# Substitutions in a nanobody directed at a DUF4911 domain-containing protein

The target was a DUF4911 domain-containing protein from Bdellovibrionota.

Target sequence: MSATDYKTQLWHLVLRAPKEESAFIYFQLESNEGLAFYSTLDSSLNAEYRDIELHSPISLKPEVEQFLSYLESKISLERIVDEVIEDTAHIKGHQN

Starting nanobody, numbered sequentially along the chain: QVQLQESGGGLVQAGDSLRLSCAASGRTSDIDFMGWFRQAPGKEREFVAGITPDSGPPHYADFVKGRFTISRDNVKNTVYLQMNSLKPEDTAVYYCAALTEDEEPKGRTPNVYWGQGTQVTVSS

In silico complex, binder last:
């Protein structure tokens, strides 16, 4: 596996949306490959909403901002986490 | 775990209508969302419409502008895309997609399943 000697800044977001809107977000992410790694956080008992976690290299911030602006124009969306973090872990896409 | 089969595509004239169907089989009780995407030659795949099994409203891409209607038959686990007032720019392969949430202890990434696509060609 590759070394973790290099630091990379990541934009860490958690987006909260009504449950019925969350699949729209996933499909938009599928349409915009490479913007971010994403997953749904475990909020299994919150049937009314979904929390979707995104990590994106900070170099893509302008593109991700445009994507977020688009989503916010179409659906009710809340950024419940919005922070820049340093990735001290291995950053290859095959990190298991 | 989920298989999707599209049907109903074909060659039509501008102004015509088509109805696409997507039948889901397998572990269909896990499906949270179904929808349609399309991909025209030389273009990226784009969202068309989506619907949940719940009473939430359907979602449409801006280019639909009221011409398409998505609906779902929960008994048959089938979604339909009624496409009216078709234009040559609607020519594309239309793909059905289904989204499920895993129940696995660690995995919260939704699974997305795709059909093989059905060709819609609209001639002027």
């Amino acid at each position: 596996m590759s070394a973790t000697d290099y630091k990379t800044q990541l934009w860490h977001l958690v987006l909260r949306a009504p449950k019925e809107e969350s699949a729209f977000i996933y499909f938009q992410l599928e349409s915009n490959e490479g913007l971010a790694f994403y997953s749904t956080l475990d909020s299994s008992l919150n049937a009314e909403y979904r929390d979707i976690e995104l990590h994106s290299p900070i170099s893509l911030k302008p593109e991700v901002e445009q994507f977020l602006s688009y989503l916010e124009s179409k659906i009710s969306l809340e950024r419940i986490v919005d922070e820049v973090i340093e990735d001290t872990a291995h950053i290859k896409g095959h990190q298991n | 775990q989920v298989q999707l089969q599209e049907s109903g595509g074909g060659l039509v004239q501008a102004g015509d209508s088509l109805r696409l169907s997507c039948a889901a089989s397998g572990r269909t009780s896990d499906i949270d969302f179904m929808g349609w995407f399309r991909q025209a030659p030389g273009k990226e795949r784009e969202f068309v419409a989506g619907i949940t099994p719940d009473s939430g409203p359907p979602h449409y891409a801006d280019f639909v502008k009221g011409r398409f209607t998505i609906s779902r038959d929960n008994v048959k686990n089938t979604v339909y895309l009624q496409m009216n007032s078709l234009k040559p720019e609607d020519t594309a392969v239309y793909y059905c997609a289904a989204l499920t949430e895993d129940e696995e202890p660690k995995g919260r990434t939704p699974n997305v399943y795709w059909g093989q696509g059905t060709q819609v060609t609209v001639s002027s």

All structures and binding effects described here were computed predictions, with no experimental measurements behind them.

## CDR2 and CDR3 at the edges of the site

The first variant, G56N in CDR2, left predicted binding unchanged. Gly56 had no stable contact, whereas asparagine packed against target Glu20, apparently to little effect. The starting design remained the baseline, the best design so far.

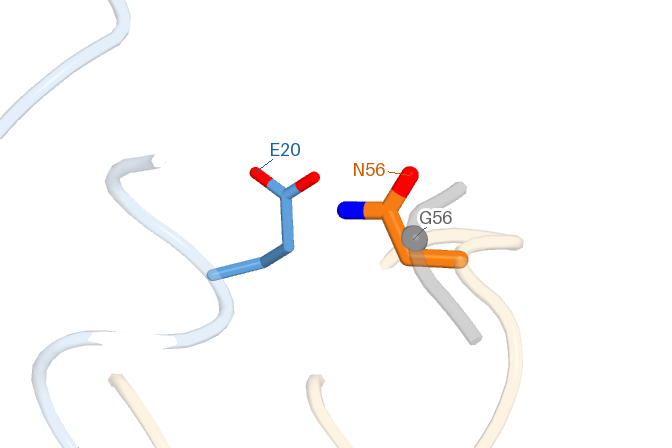
G56N beside target Glu20, with the old side chain in gray, the new one in orange and target residues in blue, as in all close-ups. Dashes in these pictures mark polar contacts in a single prediction; some don't hold up in repeat predictions, and the text doesn't count them.

Pairing R108F with V112I in CDR3 also left predicted affinity level. Phenylalanine gave up the arginine's salt bridge to target Asp42 but kept the backbone-to-backbone hydrogen bond with target Thr40. Ile112 packed on target Phe27 and Glu30, which valine had only grazed. A loss and a gain may have cancelled.

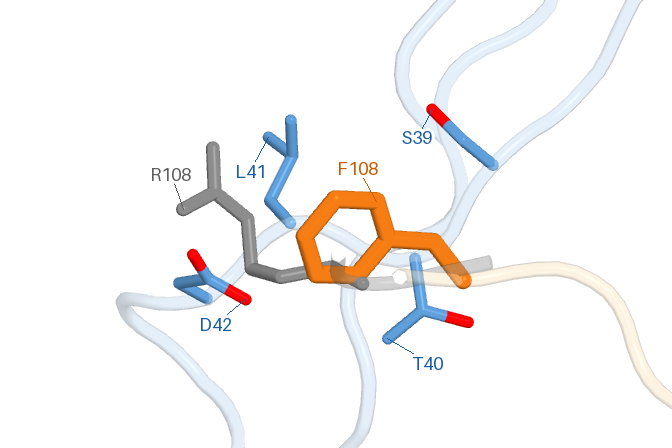
R108F with target Thr40 and Asp42.

E101S made no appreciable difference to predicted binding. Glu101 had formed a salt bridge with target Arg50, which a short, neutral serine cannot replace. The variant's pose was uncertain, so the contacts could not explain this tolerance.

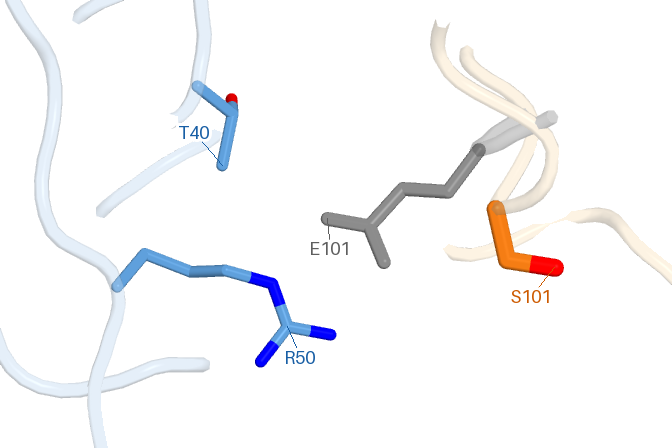
E101S near target Thr40 and Arg50, with the variant superimposed on the baseline pose.

With R108L alone, predicted affinity again held steady. Leucine lost the salt bridge to target Asp42, retained the backbone-to-backbone bond with target Thr40 and packed on target Leu45. The arginine's charge therefore seemed dispensable.

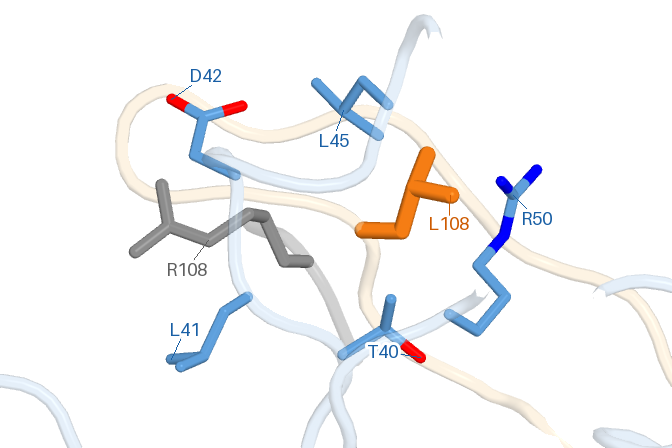
R108L among target Thr40, Asp42, Leu45 and Arg50.

## The helical face around target Tyr26 and Phe27

F33L in CDR1, combined with L99F in CDR3, was predicted neither to stabilize nor to destabilize the complex. Leu33 preserved the packing on target Ala23 and Phe27. Phe99 kept target Tyr26 but exchanged Ala23 for Phe27 and Glu30, while binder Ala97 lost target Phe27. Hydrophobic contact seemed to have been redistributed without net gain.

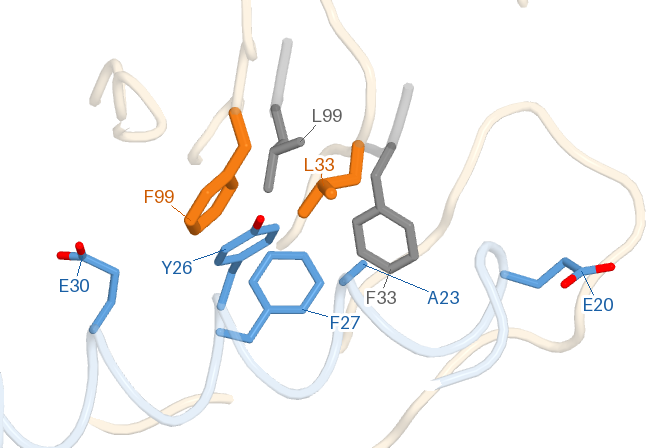
L99F and F33L against target Ala23, Tyr26, Phe27 and Glu30.

Predicted binding was reduced by the combination of P57Y, A97T, P110E and V112Q. No reliable pose emerged, and no single substitution could be blamed. Ala97 had packed on target Phe27 and Pro110 on target Tyr26, so polar replacements may have suited these rings poorly. Glu110 might also have been repelled by target Glu30.

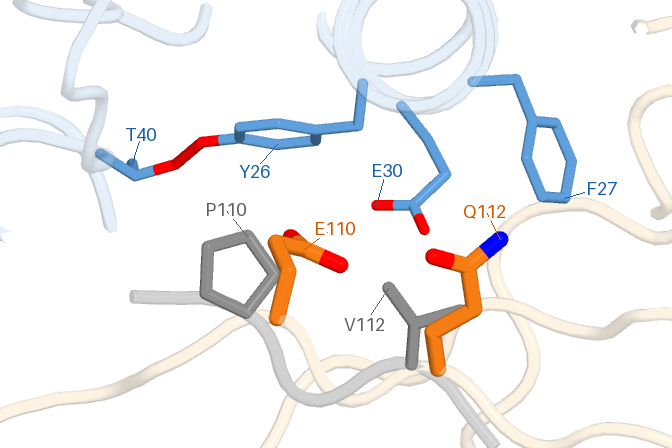
P110E and V112Q near target Tyr26, Phe27 and Glu30.

D32A together with P110H was predicted to stabilize the complex, and this variant became the baseline. Ala32 brushed target Ala23, where aspartate had made no lasting contact. His110 kept the proline's packing on target Tyr26, reached target Glu30 and hydrogen-bonded to target Tyr38, as befits a ring that is both flat and polar.

The pose also shifted. The backbone of binder Tyr60 gained a hydrogen bond to target Lys74, binder Leu99 reached target Glu30, and binder Glu101 lost its salt bridge. Histidine offered the more visible explanation, although the substitutions were not separated.

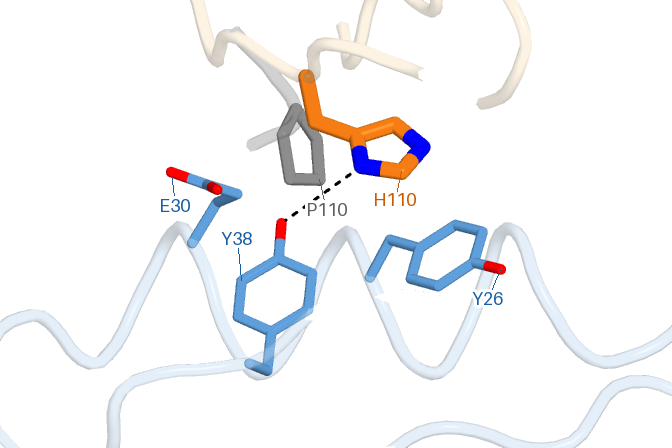
P110H with target Tyr26, Glu30 and Tyr38, the previous binder superimposed on the new pose.

Predicted affinity fell when F33Y, A97Q, L99F and R108Y were introduced together. Tyr33 and Gln97 maintained their predecessors' contacts, but Phe99 lost target Ala23 and Phe27, and Tyr108 gave up packing on target Leu45. Binder His110 also parted from target Glu30. Several enlarged side chains may have kept the binder from seating closely.

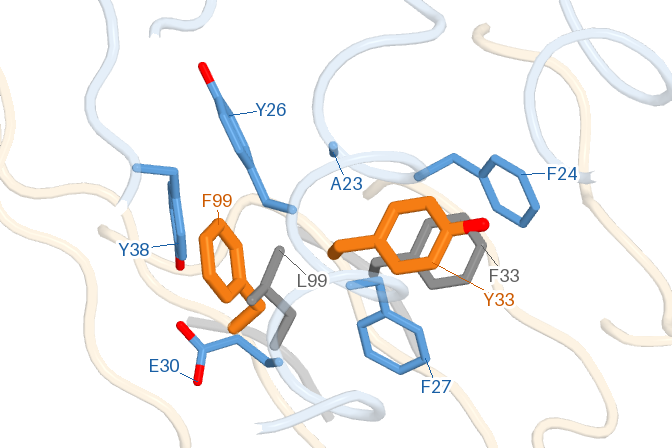
L99F and F33Y against target Ala23, Phe24, Tyr26, Phe27 and Glu30.

The charge reversal R108E had no clear effect on predicted binding. In the shifted pose, Arg108 lay near the like charge of target Arg50. Glutamate turned this into a salt bridge and hydrogen-bonded to target Tyr26. However, binder Leu99 and His110 lost target Glu30, and His110 lost its bond to target Tyr38, possibly offsetting the gain.

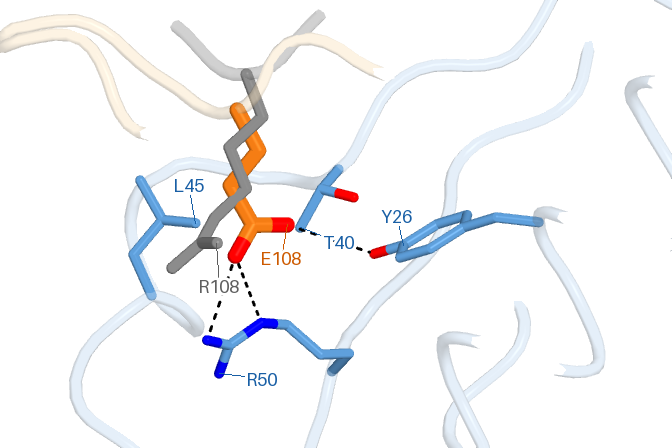
R108E with target Tyr26, Thr40, Leu45 and Arg50.

A variant carrying F33H, G35T, L99F and E101D was predicted to destabilize the complex severely, and its pose could not be established. Phe33 and Leu99 had covered target Ala23 and Phe27, with Gly35 just touching the latter. Added polarity and bulk plausibly disrupted this hydrophobic patch, though the individual effects were unresolved.

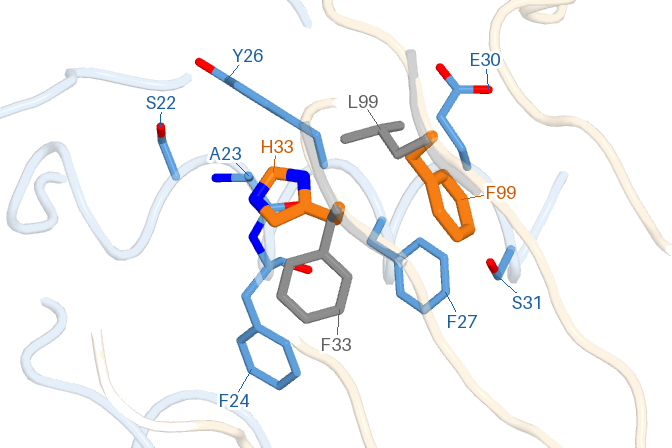
L99F and F33H near target Ala23, Phe24, Tyr26 and Phe27, with the variant superimposed on the baseline pose.

Predicted affinity also fell sharply with A32T and L99Y, again without a dependable pose. Ala32 had lightly touched target Ala23, and Leu99 had fitted among target Ala23, Tyr26, Phe27 and Glu30. Either larger, hydroxyl-bearing replacement might have crowded this surface.

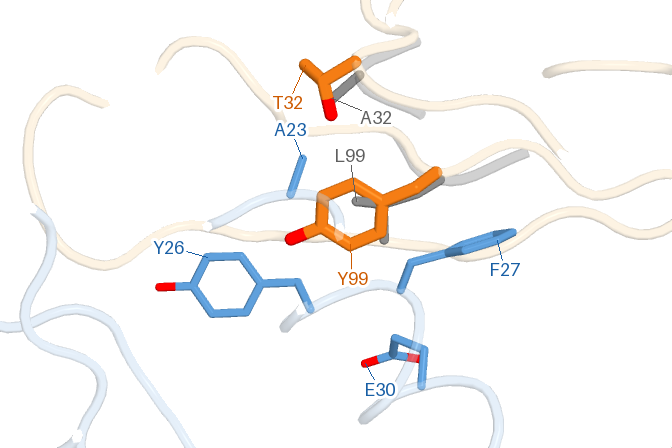
L99Y and A32T near target Ala23, Tyr26, Phe27 and Glu30.

The single substitution V112L improved predicted binding and was carried forward. Valine had packed only on target Glu30, whereas leucine also reached target Phe27 and Ser31. Its greater length probably extended the hydrophobic cover along the helix. Isoleucine had brought no predicted gain here, but it differs in shape and was tested with R108F, before the pose shifted.

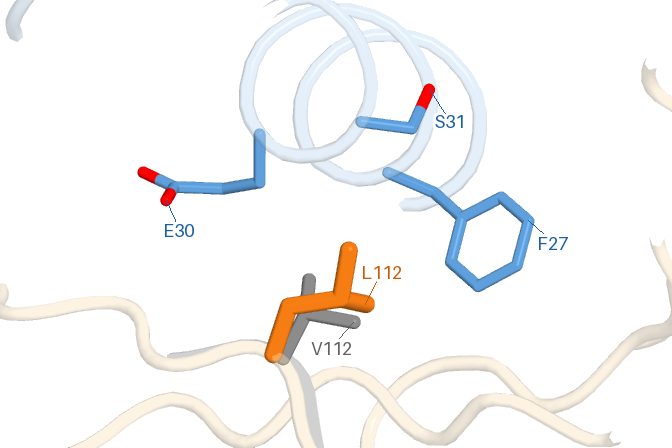
V112L against target Phe27, Glu30 and Ser31.

## CDR3 beside the target strands

Repeated on the new baseline, R108E again left predicted affinity where it was. Arginine had scarcely touched target Leu45, while glutamate packed on it, hydrogen-bonded to target Tyr26 and paired with target Arg50. No losses appeared elsewhere this time, so the contacts did not explain the result. Exposed polar pairs may barely repay the cost of shedding water.

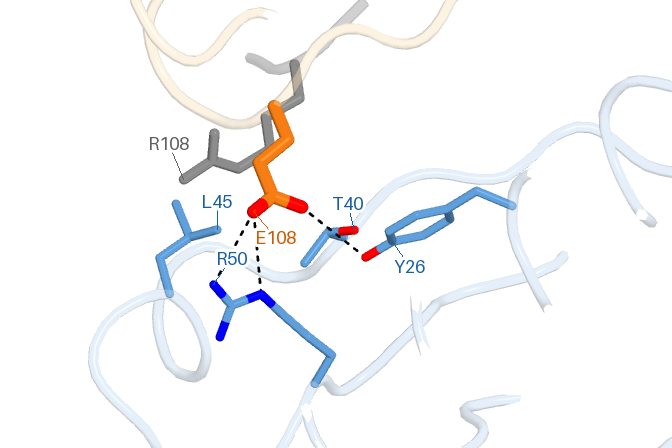
R108E with target Tyr26, Thr40, Leu45 and Arg50 in the Leu112 background.

T109S with H110Q reduced predicted binding. Neither threonine nor serine at binder position 109 held a steady contact. Gln110 still packed on target Tyr26 but lost target Glu30 and the hydrogen bond to target Tyr38. This suggested that a flexible amide could not stand in for the histidine ring.

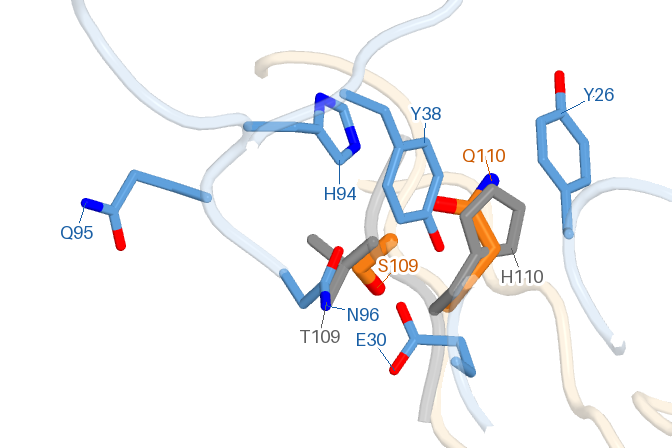
H110Q and T109S near target Tyr26, Glu30 and Tyr38.

A large fall in predicted affinity followed G35L, H59I, R108F and H110W, and the pose became unreliable. Isoleucine could not reproduce the hydrogen bond from binder His59 to target Glu21. Leu35 may have crowded target Phe27, and Trp110 may have been too large beside target Tyr26 and Tyr38. R108F, tolerated earlier, was a less likely cause.

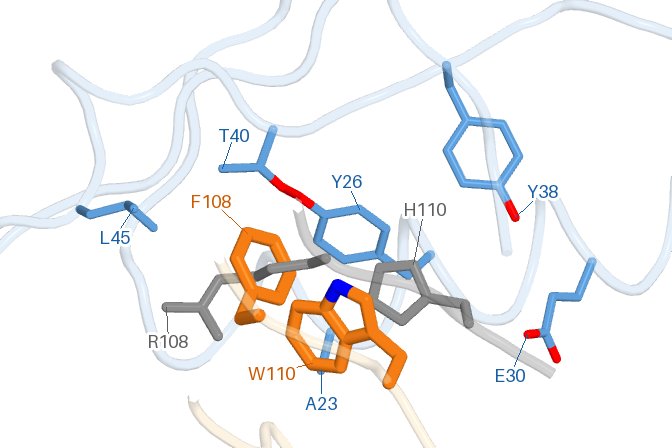
H110W and R108F near target Tyr26, Glu30, Tyr38, Thr40 and Leu45.

## The loop periphery

Predicted affinity rose with S29D, P53V, K106G and R108S, and all four entered the baseline. Positions 29 and 53 had no steady target contact before or after. Unlike lysine, Gly106 made a backbone hydrogen bond to target Asp42, while Ser108 only skimmed target Thr40 and Leu45. Binder Pro57, Glu101 and Glu103 gained packing on target Glu21, Tyr26 and Leu45, respectively. Removing two long, positive side chains may have let CDR3 settle closer, but no substitution was isolated.

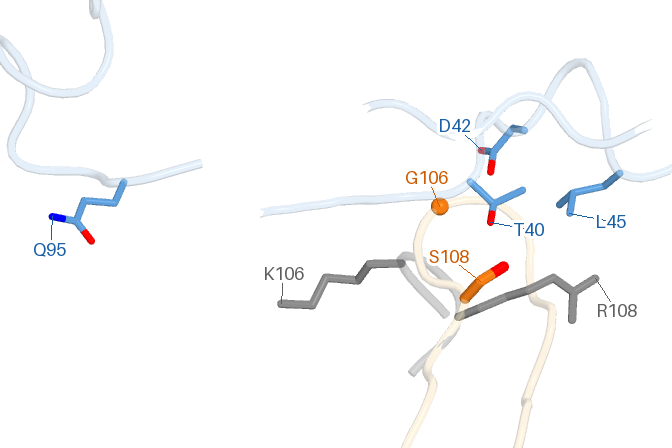
R108S and K106G near target Thr40, Asp42 and Leu45.

P58T in CDR2 was predicted to stabilize the complex further and was retained. Neither residue made steady contact with the target, but neighboring Pro57 gained packing on target Glu20. The effect was presumably indirect, with threonine permitting a loop conformation that proline had restricted.

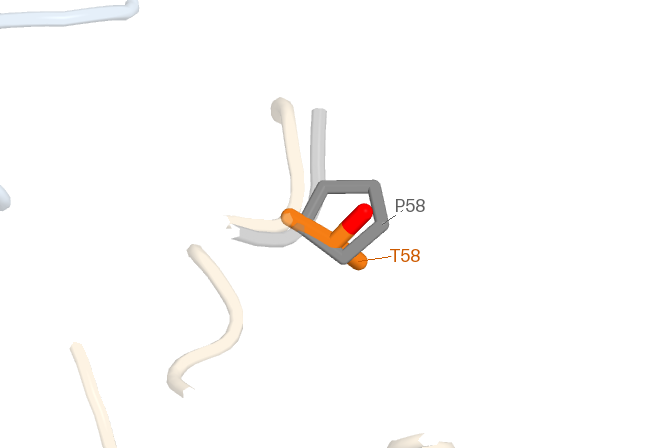
P58T, with no target residue close enough to be drawn.

## The interface as a whole

The best design carried S29D, D32A, P53V, P58T, K106G, R108S, P110H and V112L. Its predicted binding was greatly improved over the start, and its interface was modelled with confidence.

Final sequence: QVQLQESGGGLVQAGDSLRLSCAASGRTDDIAFMGWFRQAPGKEREFVAGITVDSGPTHYADFVKGRFTISRDNVKNTVYLQMNSLKPEDTAVYYCAALTEDEEPGGSTHNLYWGQGTQVTVSS

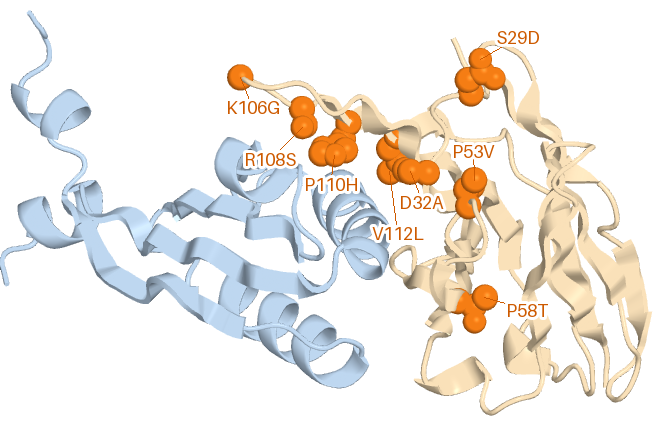
The final complex, with the target in pale blue, the binder in pale orange and side chains differing from the start as orange spheres.

The predictions favored close hydrophobic cover of target Phe27 and its helical neighbors Ala23, Phe24 and Tyr26. The binder supplied this through Phe33, framework Phe37 and Phe47, a small Ala97, and leucines at 99 and 112. At position 110 they favored histidine, which could both pack on target Tyr26 and hydrogen-bond to target Tyr38.

Polar contacts framed this core. Binder His59 bonded to target Glu21, the Tyr60 backbone and Asp62 engaged target Lys74, Glu103 paired with target Arg50, and the Gly106 backbone reached target Asp42. Position 108 accepted varied side chains, and a salt bridge there conferred no predicted advantage.

The predictions argued against added bulk or polarity at binder positions 35 and 97, aromatic replacements for Leu99, and glutamine or tryptophan in place of His110. These cautions came from combined substitutions, and Phe99 was tolerated alongside the smaller Leu33, so the total volume placed against the helix may have mattered more than any one residue.